A tryptophan sits in a loop of this target, neural cell adhesion molecule L1 from the tick Ixodes ricinus. It borders a stretch of beta strands bearing methionine, isoleucine, phenylalanine and leucine side chains, and another loop adds a pair of glutamates.

The target sequence: MGGPSTPTDLKGEILDNDDFLVRWRRPGRPAGPLGGYMVSWKCPGAEEMSAITTENQLALKDLPNKGTNCTFLVKGFNLGPWDHQFVGDSAEFTFQLPERSPLSFFEDHDEDSPPPRA

The starting design, a 94-residue minibinder: DKEENLPIIILKIVIKNKKDLKSKEKILKIVKKELEKNGLTLIGDKFRQIFPGVFDFRAVRNGKKYYVLVQFSLIDKNGKERYLSLDDVKEIEQ

Here is the predicted structure of the unmutated complex.
Amino acid sequence: MGGPSTPTDLKGEILDNDDFLVRWRRPGRPAGPLGGYMVSWKCPGAEEMSAITTENQLALKDLPNKGTNCTFLVKGFNLGPWDHQFVGDSAEFTFQLPERSPLSFFEDHDEDSPPPRA
Amino acid sequence: DKEENLPIIILKIVIKNKKDLKSKEKILKIVKKELEKNGLTLIGDKFRQIFPGVFDFRAVRNGKKYYVLVQFSLIDKNGKERYLSLDDVKEIEQ
């Protein structure tokens, strides 16, 4: 038995806190007990990163190089005997990050006092 | 041994030194210690890296077998956890 089919309906959105939410639907053919998903992402000029989840979504913090087209890949996997591989094929999409999201204005002090101690 | 529907545990382990992942012995020691905190006993010494920084093990608790996925993370200079990058994995595998 091979790995899961590709996840479907991949999409992304910028959340209010500037995280990038990647979402997808379960593969049409899980090909066995679905263990989870591996999500990878690469933005131009930055390192490729990956993470696993058992959910159908993953929120990504601090994506680099705003204003570029980042590539996101999602694949499912099942687990099984050591001599079998149950990793499915990737589904992928690209998303152009906005040039600059509003940063949180975390400015606690608006007085003439000295800087806070550490 | 042939349990296709074993329950899965995902365990996130933060490490201080990514070079520890160059050593099978150190990986096993780290994972065994963390599993024992959860009442799990590592089965054997076989494992594989299935994704960058993600390792696949087998364990038992109270006679029940589990698949255990370990995702290693690092602490960056700001004290925040981060995943291993592909470059981190390449450096480890040199």
């Amino acid at each position: 038995m091979g790995g899961p089919s590709t996840p479907t309906d991949l999409k992304g959105e910028i959340l209010d806190n500037d995280d990038f939410l990647v979402r997808w639907r379960r593969p049409g053919r899980p090909a066995g007990p679905l263990g989870g998903y591996m999500v990878s992402w690469k933005c131009p000029g930055a390192e490729e990163m990956s993470a696993i989840t058992t959910e159908n979504q993953l929120a990504l913090k601090d994506l680099p190089n705003k204003g570029t087209n980042c590539t996101f890949l999602v694949k499912g996997f099942n687990l099984g005997p050591w001599d079998h591989q149950f990793v499915g094929d990737s589904a992928e999409f690209t998303f152009q990050l906005p040039e600059r999201s509003p940063l949180s204005f975390f400015e606690d002090h608006d007085e003439d006092s000295p800087p806070p101690r550490a | 041994d042939k349990e296709e529907n074993l329950p899965i545990i995902i365990l996130k382990i933060v490490i201080k030194n990514k070079k520890d992942l160059k050593s099978k012995e150190k990986i096993l020691k780290i994972v065994k210690k963390e599993l024992e905190k959860n009442g799990l006993t590592l089965i054997g010494d076989k494992f594989r890296q299935i994704f960058p920084g993600v390792f696949d093990f087998r364990a038992v608790r109270n006679g029940k077998k589990y698949y255990v996925l370990v995702q290693f993370s690092l602490i960056d200079k700001n004290g925040k956890e981060r995943y291993l990058s592909l470059d981190d994995v390449k450096e480890i595998e040199q």

Every structure and outcome here is a computed prediction, untested by experiment. Substitutions always refer to the binder, and each design is compared with its parent, the best design up to that point.

## Design 1

My guess from the prediction is that p.Arg58Lys + p.Leu84Phe weakens binding. The binder's Arg58 hydrogen-bonds to the backbone of target Gly80 and rests against Trp82, the loop tryptophan. The shorter lysine keeps only the tryptophan contact, while the binder's Phe84 merely grazes the target. Binder Arg48 and Asp56 also leave Trp82, so a looser hold on this loop may be the cost.

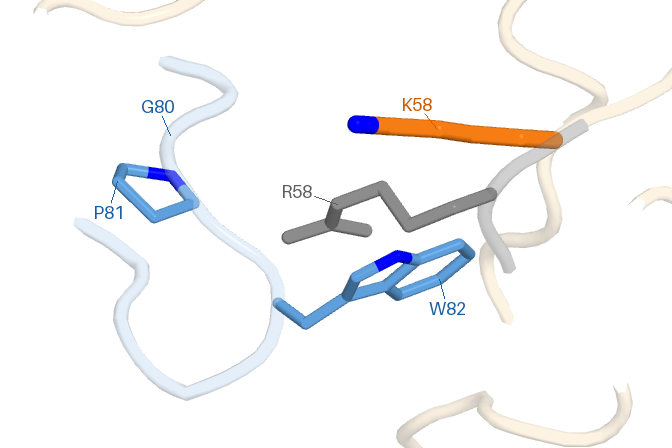
Position 58 with p.Arg58Lys near target Gly80, Pro81 and Trp82, with the old side chain gray, the new one orange and target residues blue. Throughout, dashed lines are the polar contacts of just the one model drawn; the text counts only contacts that most of the models share.

## Design 2

The p.Phe47Ile + p.Ser85Thr variant is one to drop, with weaker predicted binding. Binder Ser85 hydrogen-bonds to target Glu47 and nestles against Met49. Threonine retains the hydroxyl yet holds neither contact, perhaps because its extra methyl fits poorly. The binder's position 47 also loses its faint touch on target Trp82, so either substitution could be responsible.

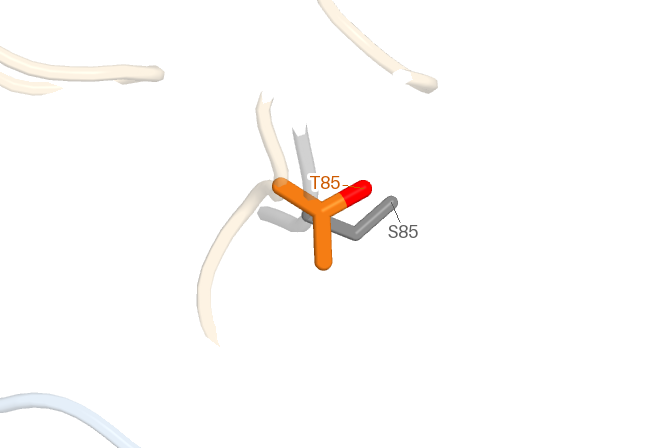
The p.Ser85Thr site, with the old binder laid onto the new pose and no target residue near enough to draw.

## Design 3

Binding is modelled for p.Phe51Tyr + p.Arg58Lys, which hurts it badly. The binder's Phe51 normally sits among target Met38, Ile52, Phe77 and Val87, but this variant finds no reliable placement. Tyrosine would push a hydroxyl into greasy surroundings, a plausible cause, although the lysine comes along too.

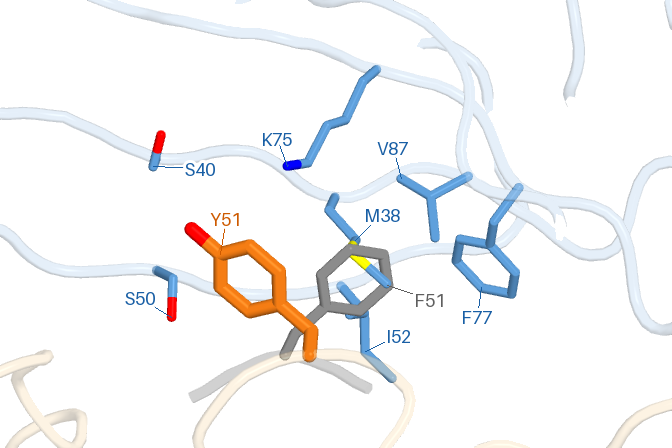
The p.Phe51Tyr site with target residues including Met38, Ile52, Phe77 and Val87.

## Design 4

With p.Lys46Glu + p.Asp56Leu, predicted binding holds steady against the parent. In the binder, Leu56 takes over the aspartate's contact with target Trp82, while Glu46 withdraws to a light touch. Binder Ile50 gains a backbone hydrogen bond to target Gln85, but Arg48 and Arg58 each lose a bond to the target's backbone. The gains and losses may cancel.

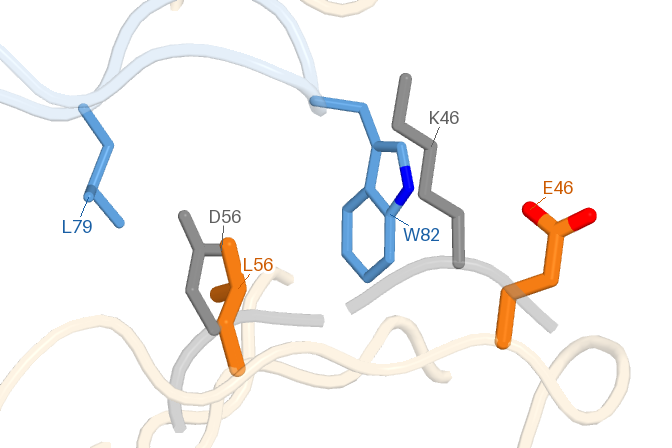
The substitutions p.Asp56Leu + p.Lys46Glu beside target Leu79 and Trp82.

## Design 5

I expect p.Ile10Leu + p.Lys46Asp to leave binding about unchanged. Binder Leu10, on the first strand, stays against target Ile52 and trades Thr54 for Thr53. As with glutamate, an aspartate at binder position 46 hardly reaches target Trp82, and the same two arginine hydrogen bonds disappear. The starting design remains the parent.

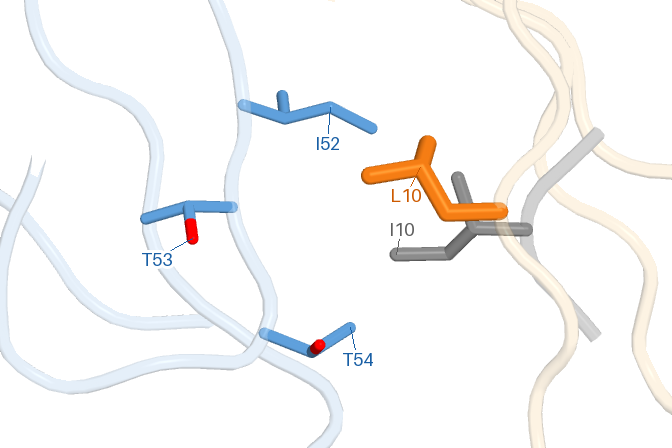
The p.Ile10Leu site facing target Ile52, Thr53 and Thr54.

## Design 6

The p.Ile8Leu + p.Ile50Arg + p.Gln71Leu + p.Asp87Gly variant is a discard, predicted to bind far worse. No dependable complex emerges. Leucine cannot make the hydrogen bond from binder Gln71 to the backbone of target Ile52, and the new arginine puts a charge near target Leu79. The binder's Ile8 packing also changes, and glycine may loosen its third helix, leaving several suspects.

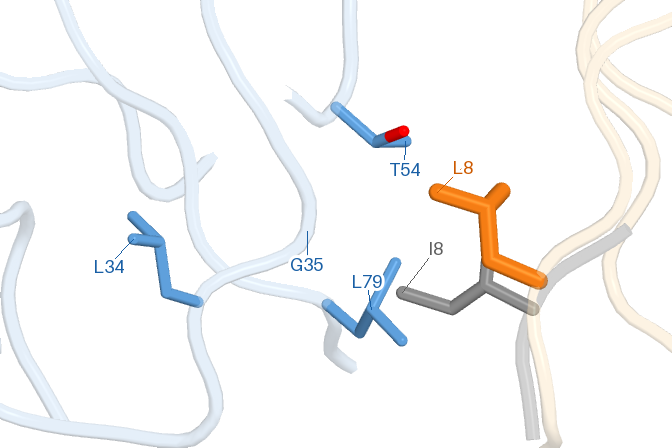
The p.Ile8Leu site with target Leu34, Gly35, Thr54 and Leu79.

## Design 7

Modelling p.Ile10Leu + p.Asp56Leu shows that the pair helps binding, and it becomes the parent. Binder Leu10 covers target Ile52 and Thr54, while Leu56 offers target Trp82 a nonpolar neighbour in place of a charge. Binder Ile50 again gains packing and a backbone bond with target Gln85, though Arg58 gives up its bond to target Gly80.

Each leucine brought no gain earlier, when paired with an acid at binder position 46. Either those acids masked a benefit or the leucines work together.

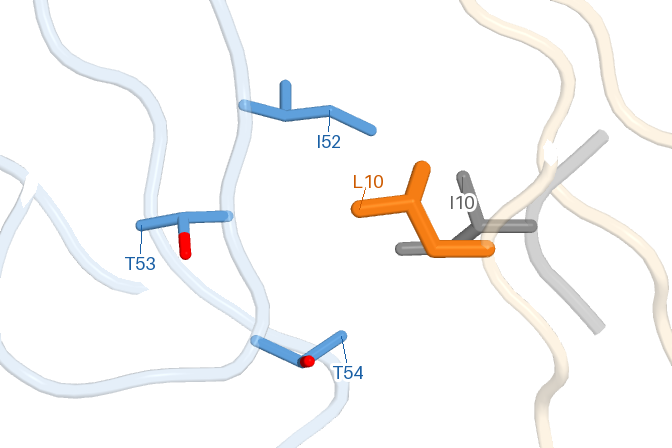
The p.Ile10Leu substitution beside target Ile52, Thr53 and Thr54.

## Design 8

For p.Leu84Gln + p.Leu86Phe, computed binding falls far below the parent's. Binder Leu86 lies against target Glu48, and their backbones share a hydrogen bond. Neither new residue holds a contact, and the neighbouring binder residues Tyr83 and Ser85 let go of target Trp41 and the Glu47 hydrogen bond, respectively. This whole segment seems to peel away.

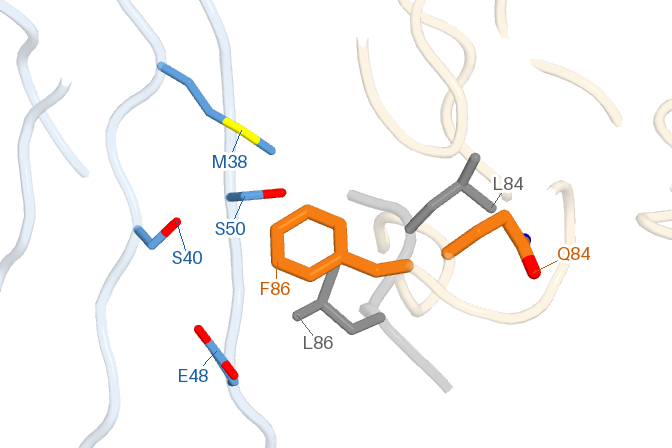
The p.Leu86Phe + p.Leu84Gln sites, with the old binder laid onto the new pose, near target Met38, Ser40, Glu48 and Ser50.

## Design 9

My reading of the prediction is that p.Asn5Ile + p.Asp87Asn makes little difference to binding. Binder Ile5 reaches target Pro81, and Asn87 stays against target Glu47 without the aspartate's like charge. Both look chemically favorable, so the contacts do not explain the flat result.

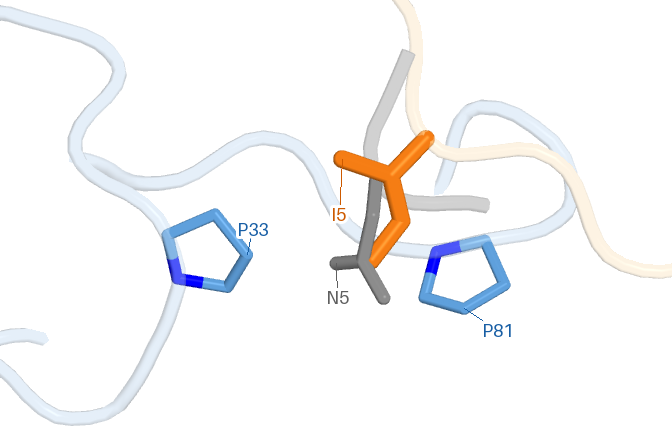
The p.Asn5Ile site with target Pro33 and Pro81.

## Design 10

The p.Phe47Leu + p.Ile50Leu variant is set aside, as it is expected to bind worse. Binder Leu50 keeps its hold on target Gln85 and adds Leu79. However, binder position 47 loses its glancing contact with target Trp82, and Arg48 loses a hydrogen bond to target Gln85. Both designs that replace binder Phe47 fare worse, hinting at a supporting role for its ring, though neither changes it alone.

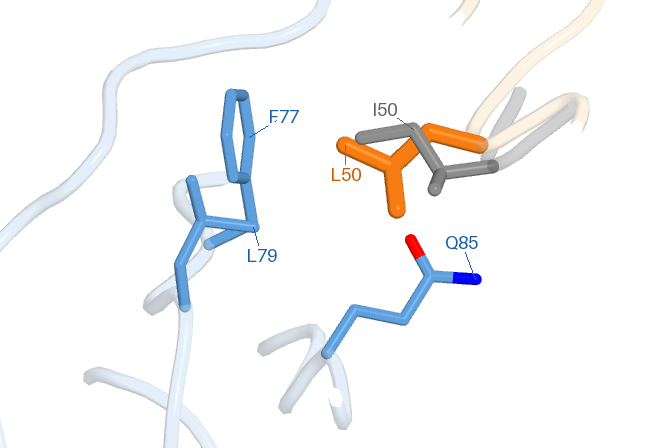
The p.Ile50Leu site with target Phe77, Leu79 and Gln85.

## Design 11

Binding is computed for p.Glu4His + p.Tyr67Trp + p.Ser85Trp + p.Leu86Lys, which greatly weakens it. Binder Trp67 preserves the tyrosine's contacts with target Leu79 and Trp82, and His4 shifts from target Pro81 to Pro33. The likelier trouble lies by the target's glutamates. Binder Trp85 lacks the serine's hydrogen bond to Glu47, and Lys86 loses the backbone pairing with Glu48 despite its complementary charge.

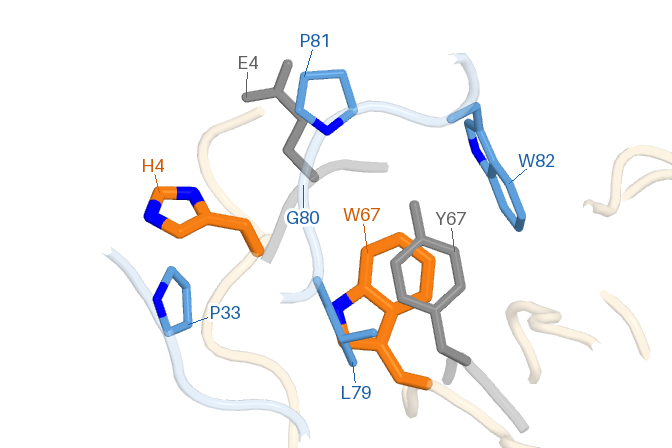
The p.Tyr67Trp + p.Glu4His sites with target Pro33, Leu79, Pro81 and Trp82.

## Design 12

With p.Leu10Gln + p.Lys46Leu + p.Arg58Glu + p.Lys80Gln, predicted binding deteriorates. Binder Gln10 finds hydrogen bonds to the backbone of target Ile52 and Thr54. Meanwhile binder positions 46 and 58 lose touch with target Trp82, and Gln80 cannot keep the lysine's salt bridge to target Asp62. Stripping positive charge from a binder facing several acids may outweigh the new bonds.

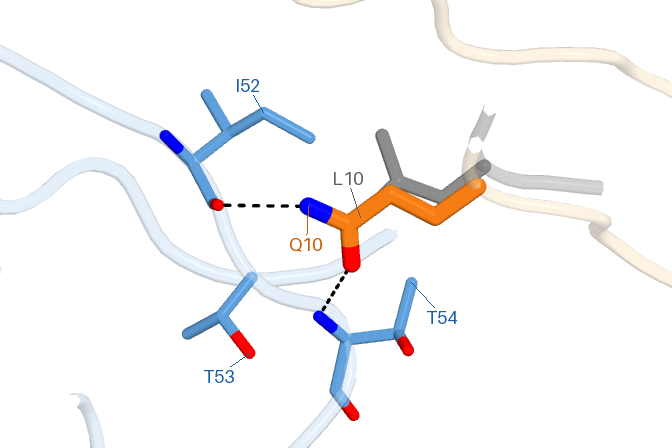
The p.Leu10Gln site facing target Ile52, Thr53 and Thr54.

## Design 13

I would expect weaker binding from p.Ile8Pro + p.Leu56Asp. Binder Pro8 keeps target Leu79 but loses Gly35, and proline lacks the backbone NH that strands use for pairing. The restored Asp56 only brushes target Trp82, and binder Arg48 and Ile50 lose their hydrogen bonds to target Gln85. This fits a useful role for Leu56, though the proline clouds the comparison.

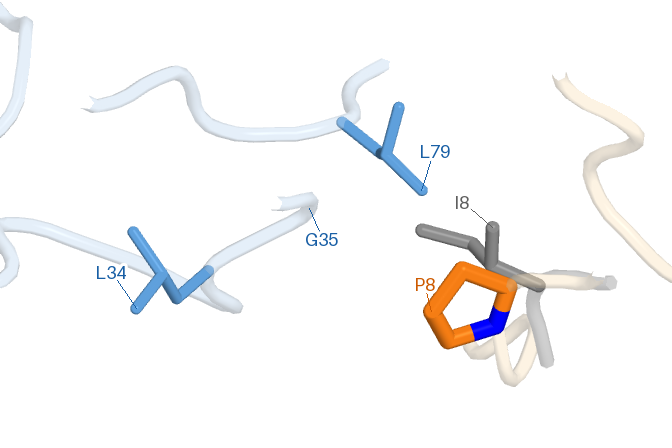
The p.Ile8Pro site with target Leu34, Gly35 and Leu79.

## Design 14

The p.Phe51Lys + p.Val54Phe variant goes no further, with far poorer predicted binding. The complex has no convincing arrangement. Lysine would bring a charge into the target's Met38, Phe77 and Val87 patch, while a bulky ring replaces the small valine against target Ile52. Either could disrupt the hydrophobic core of the interface.

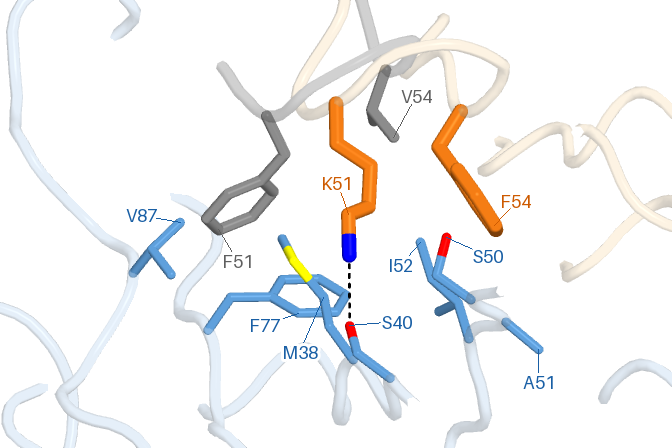
The p.Phe51Lys + p.Val54Phe sites with target residues including Met38, Ile52, Phe77 and Val87.

## Design 15

Modelled binding is neither helped nor hurt by p.Val54Ile + p.Arg58Lys. Binder Ile54 still meets target Ile52, so there appears to be room for an extra carbon. Binder Lys58 still leans on target Trp82. It may be tolerated here because this parent's arginine has already lost its bond to target Gly80.

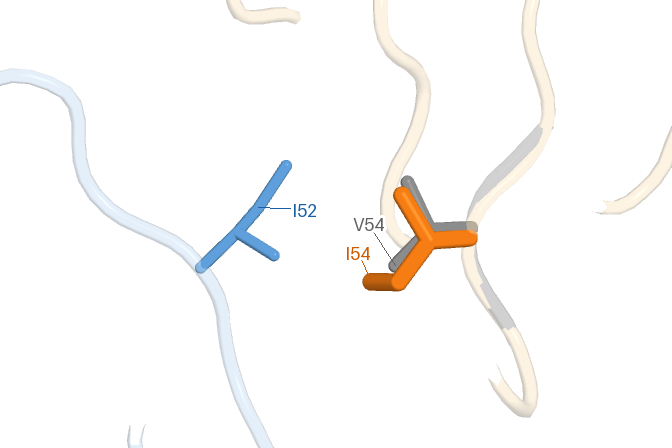
The p.Val54Ile site against target Ile52.

## Design 16

With p.Lys12Asn + p.Tyr67Arg + p.Glu81Val + p.Asp88Glu, predicted binding improves, giving a new parent. Binder Arg67 exchanges the tyrosine's packing on target Leu79 and Trp82 for a hydrogen bond to the Leu79 backbone. Binder Glu88 no longer sits close to the like-charged target Glu47, and positions 12 and 81 make no lasting contact. The new bond and eased repulsion are plausible contributors, but neither is isolated.

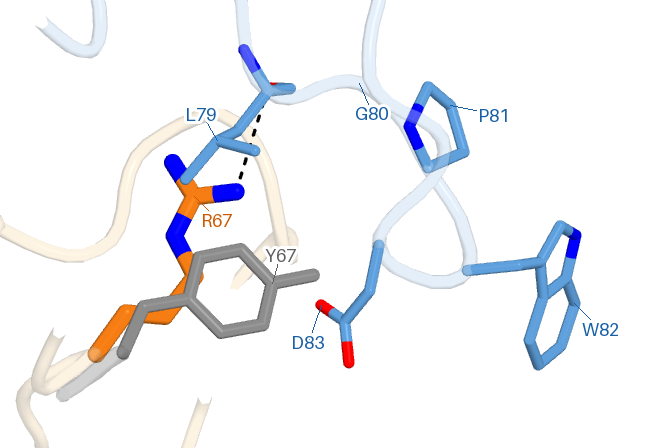
The p.Tyr67Arg site beside target Leu79, Gly80, Pro81, Trp82 and Asp83.

## Design 17

My expectation is that p.Glu4Ile + p.Leu56Trp + p.Leu69Phe + p.Leu84Tyr weakens binding sharply. Binder Leu69 spans target Ile52, Phe77 and Leu79, whereas phenylalanine keeps only Leu79. Binder Ile4 drifts from target Pro81. Binder Trp56 does reach target Trp82 and Gln85, and Tyr84 pairs backbones with target Ser50, but the larger rings may spoil the central fit.

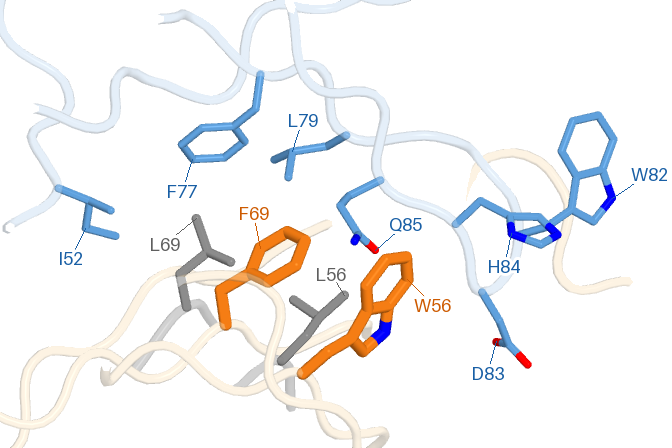
The p.Leu69Phe + p.Leu56Trp sites with target residues including Ile52, Phe77, Leu79 and Trp82.

## Design 18

The p.Ile13Val + p.Val60Ile variant is a keeper, predicted to bind better. Neither residue holds a contact with the target, before or after. Elsewhere, binder Ile50, Phe51 and Pro52 gain packing against target Leu79, Ile52 and Met38, respectively. A small adjustment within the binder's sheet could be seating these residues better, though that is an inference.

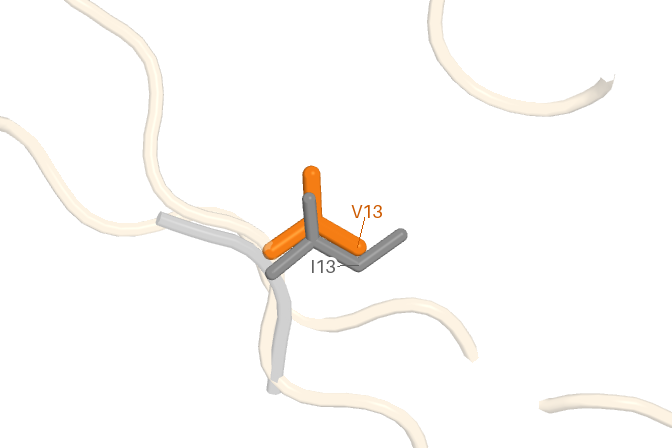
The p.Ile13Val site, with no target residue near enough to draw.

## What the target wants

Design 18 is the best overall, combining the substitutions of designs 7, 16 and 18. It has a confidently modelled interface and far better predicted binding than the start.

Its sequence: DKEENLPIILLNVVIKNKKDLKSKEKILKIVKKELEKNGLTLIGDKFRQIFPGVFLFRAIRNGKKYRVLVQFSLIDKNGKVRYLSLDEVKEIEQ

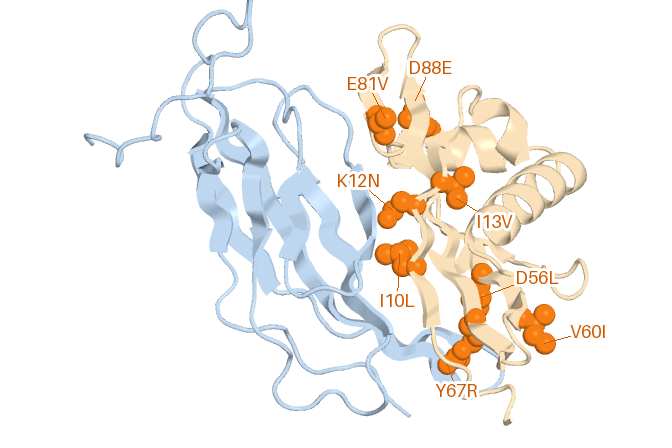
The final complex, with the target pale blue, the binder pale orange and side chains that differ from the start as orange spheres.

The predictions favor a snug hydrophobic centre, with binder Phe51 against target Met38, Ile52, Phe77 and Val87, and Leu69 against Ile52, Phe77 and Leu79. Medium-sized aliphatic side chains suit binder positions 8, 10, 50, 54 and 56.

Around that centre, they favor positive charge and backbone hydrogen bonds. In the final model, binder Arg58 and Arg67 form salt bridges with target Asp83, and Lys80 with target Asp62. Binder Arg48 and Ile50 bond to target Gln85, and Gln71 to the backbone of target Ile52. Along the acidic edge, binder Tyr83 rests on target Trp41, the small Ser85 bonds to target Glu47, and Leu86 pairs with target Glu48. The target's conspicuous Trp82 ends up without a steady partner, and binder Asp87 and Glu88 both lie near target Glu47 despite their like charge.

Since the substitutions always come in groups, the cautions are provisional. The predictions argue against polar or charged groups at binder position 51, aromatic bulk at 54 or 69, proline at 8, and changes that unseat Ser85 or Leu86.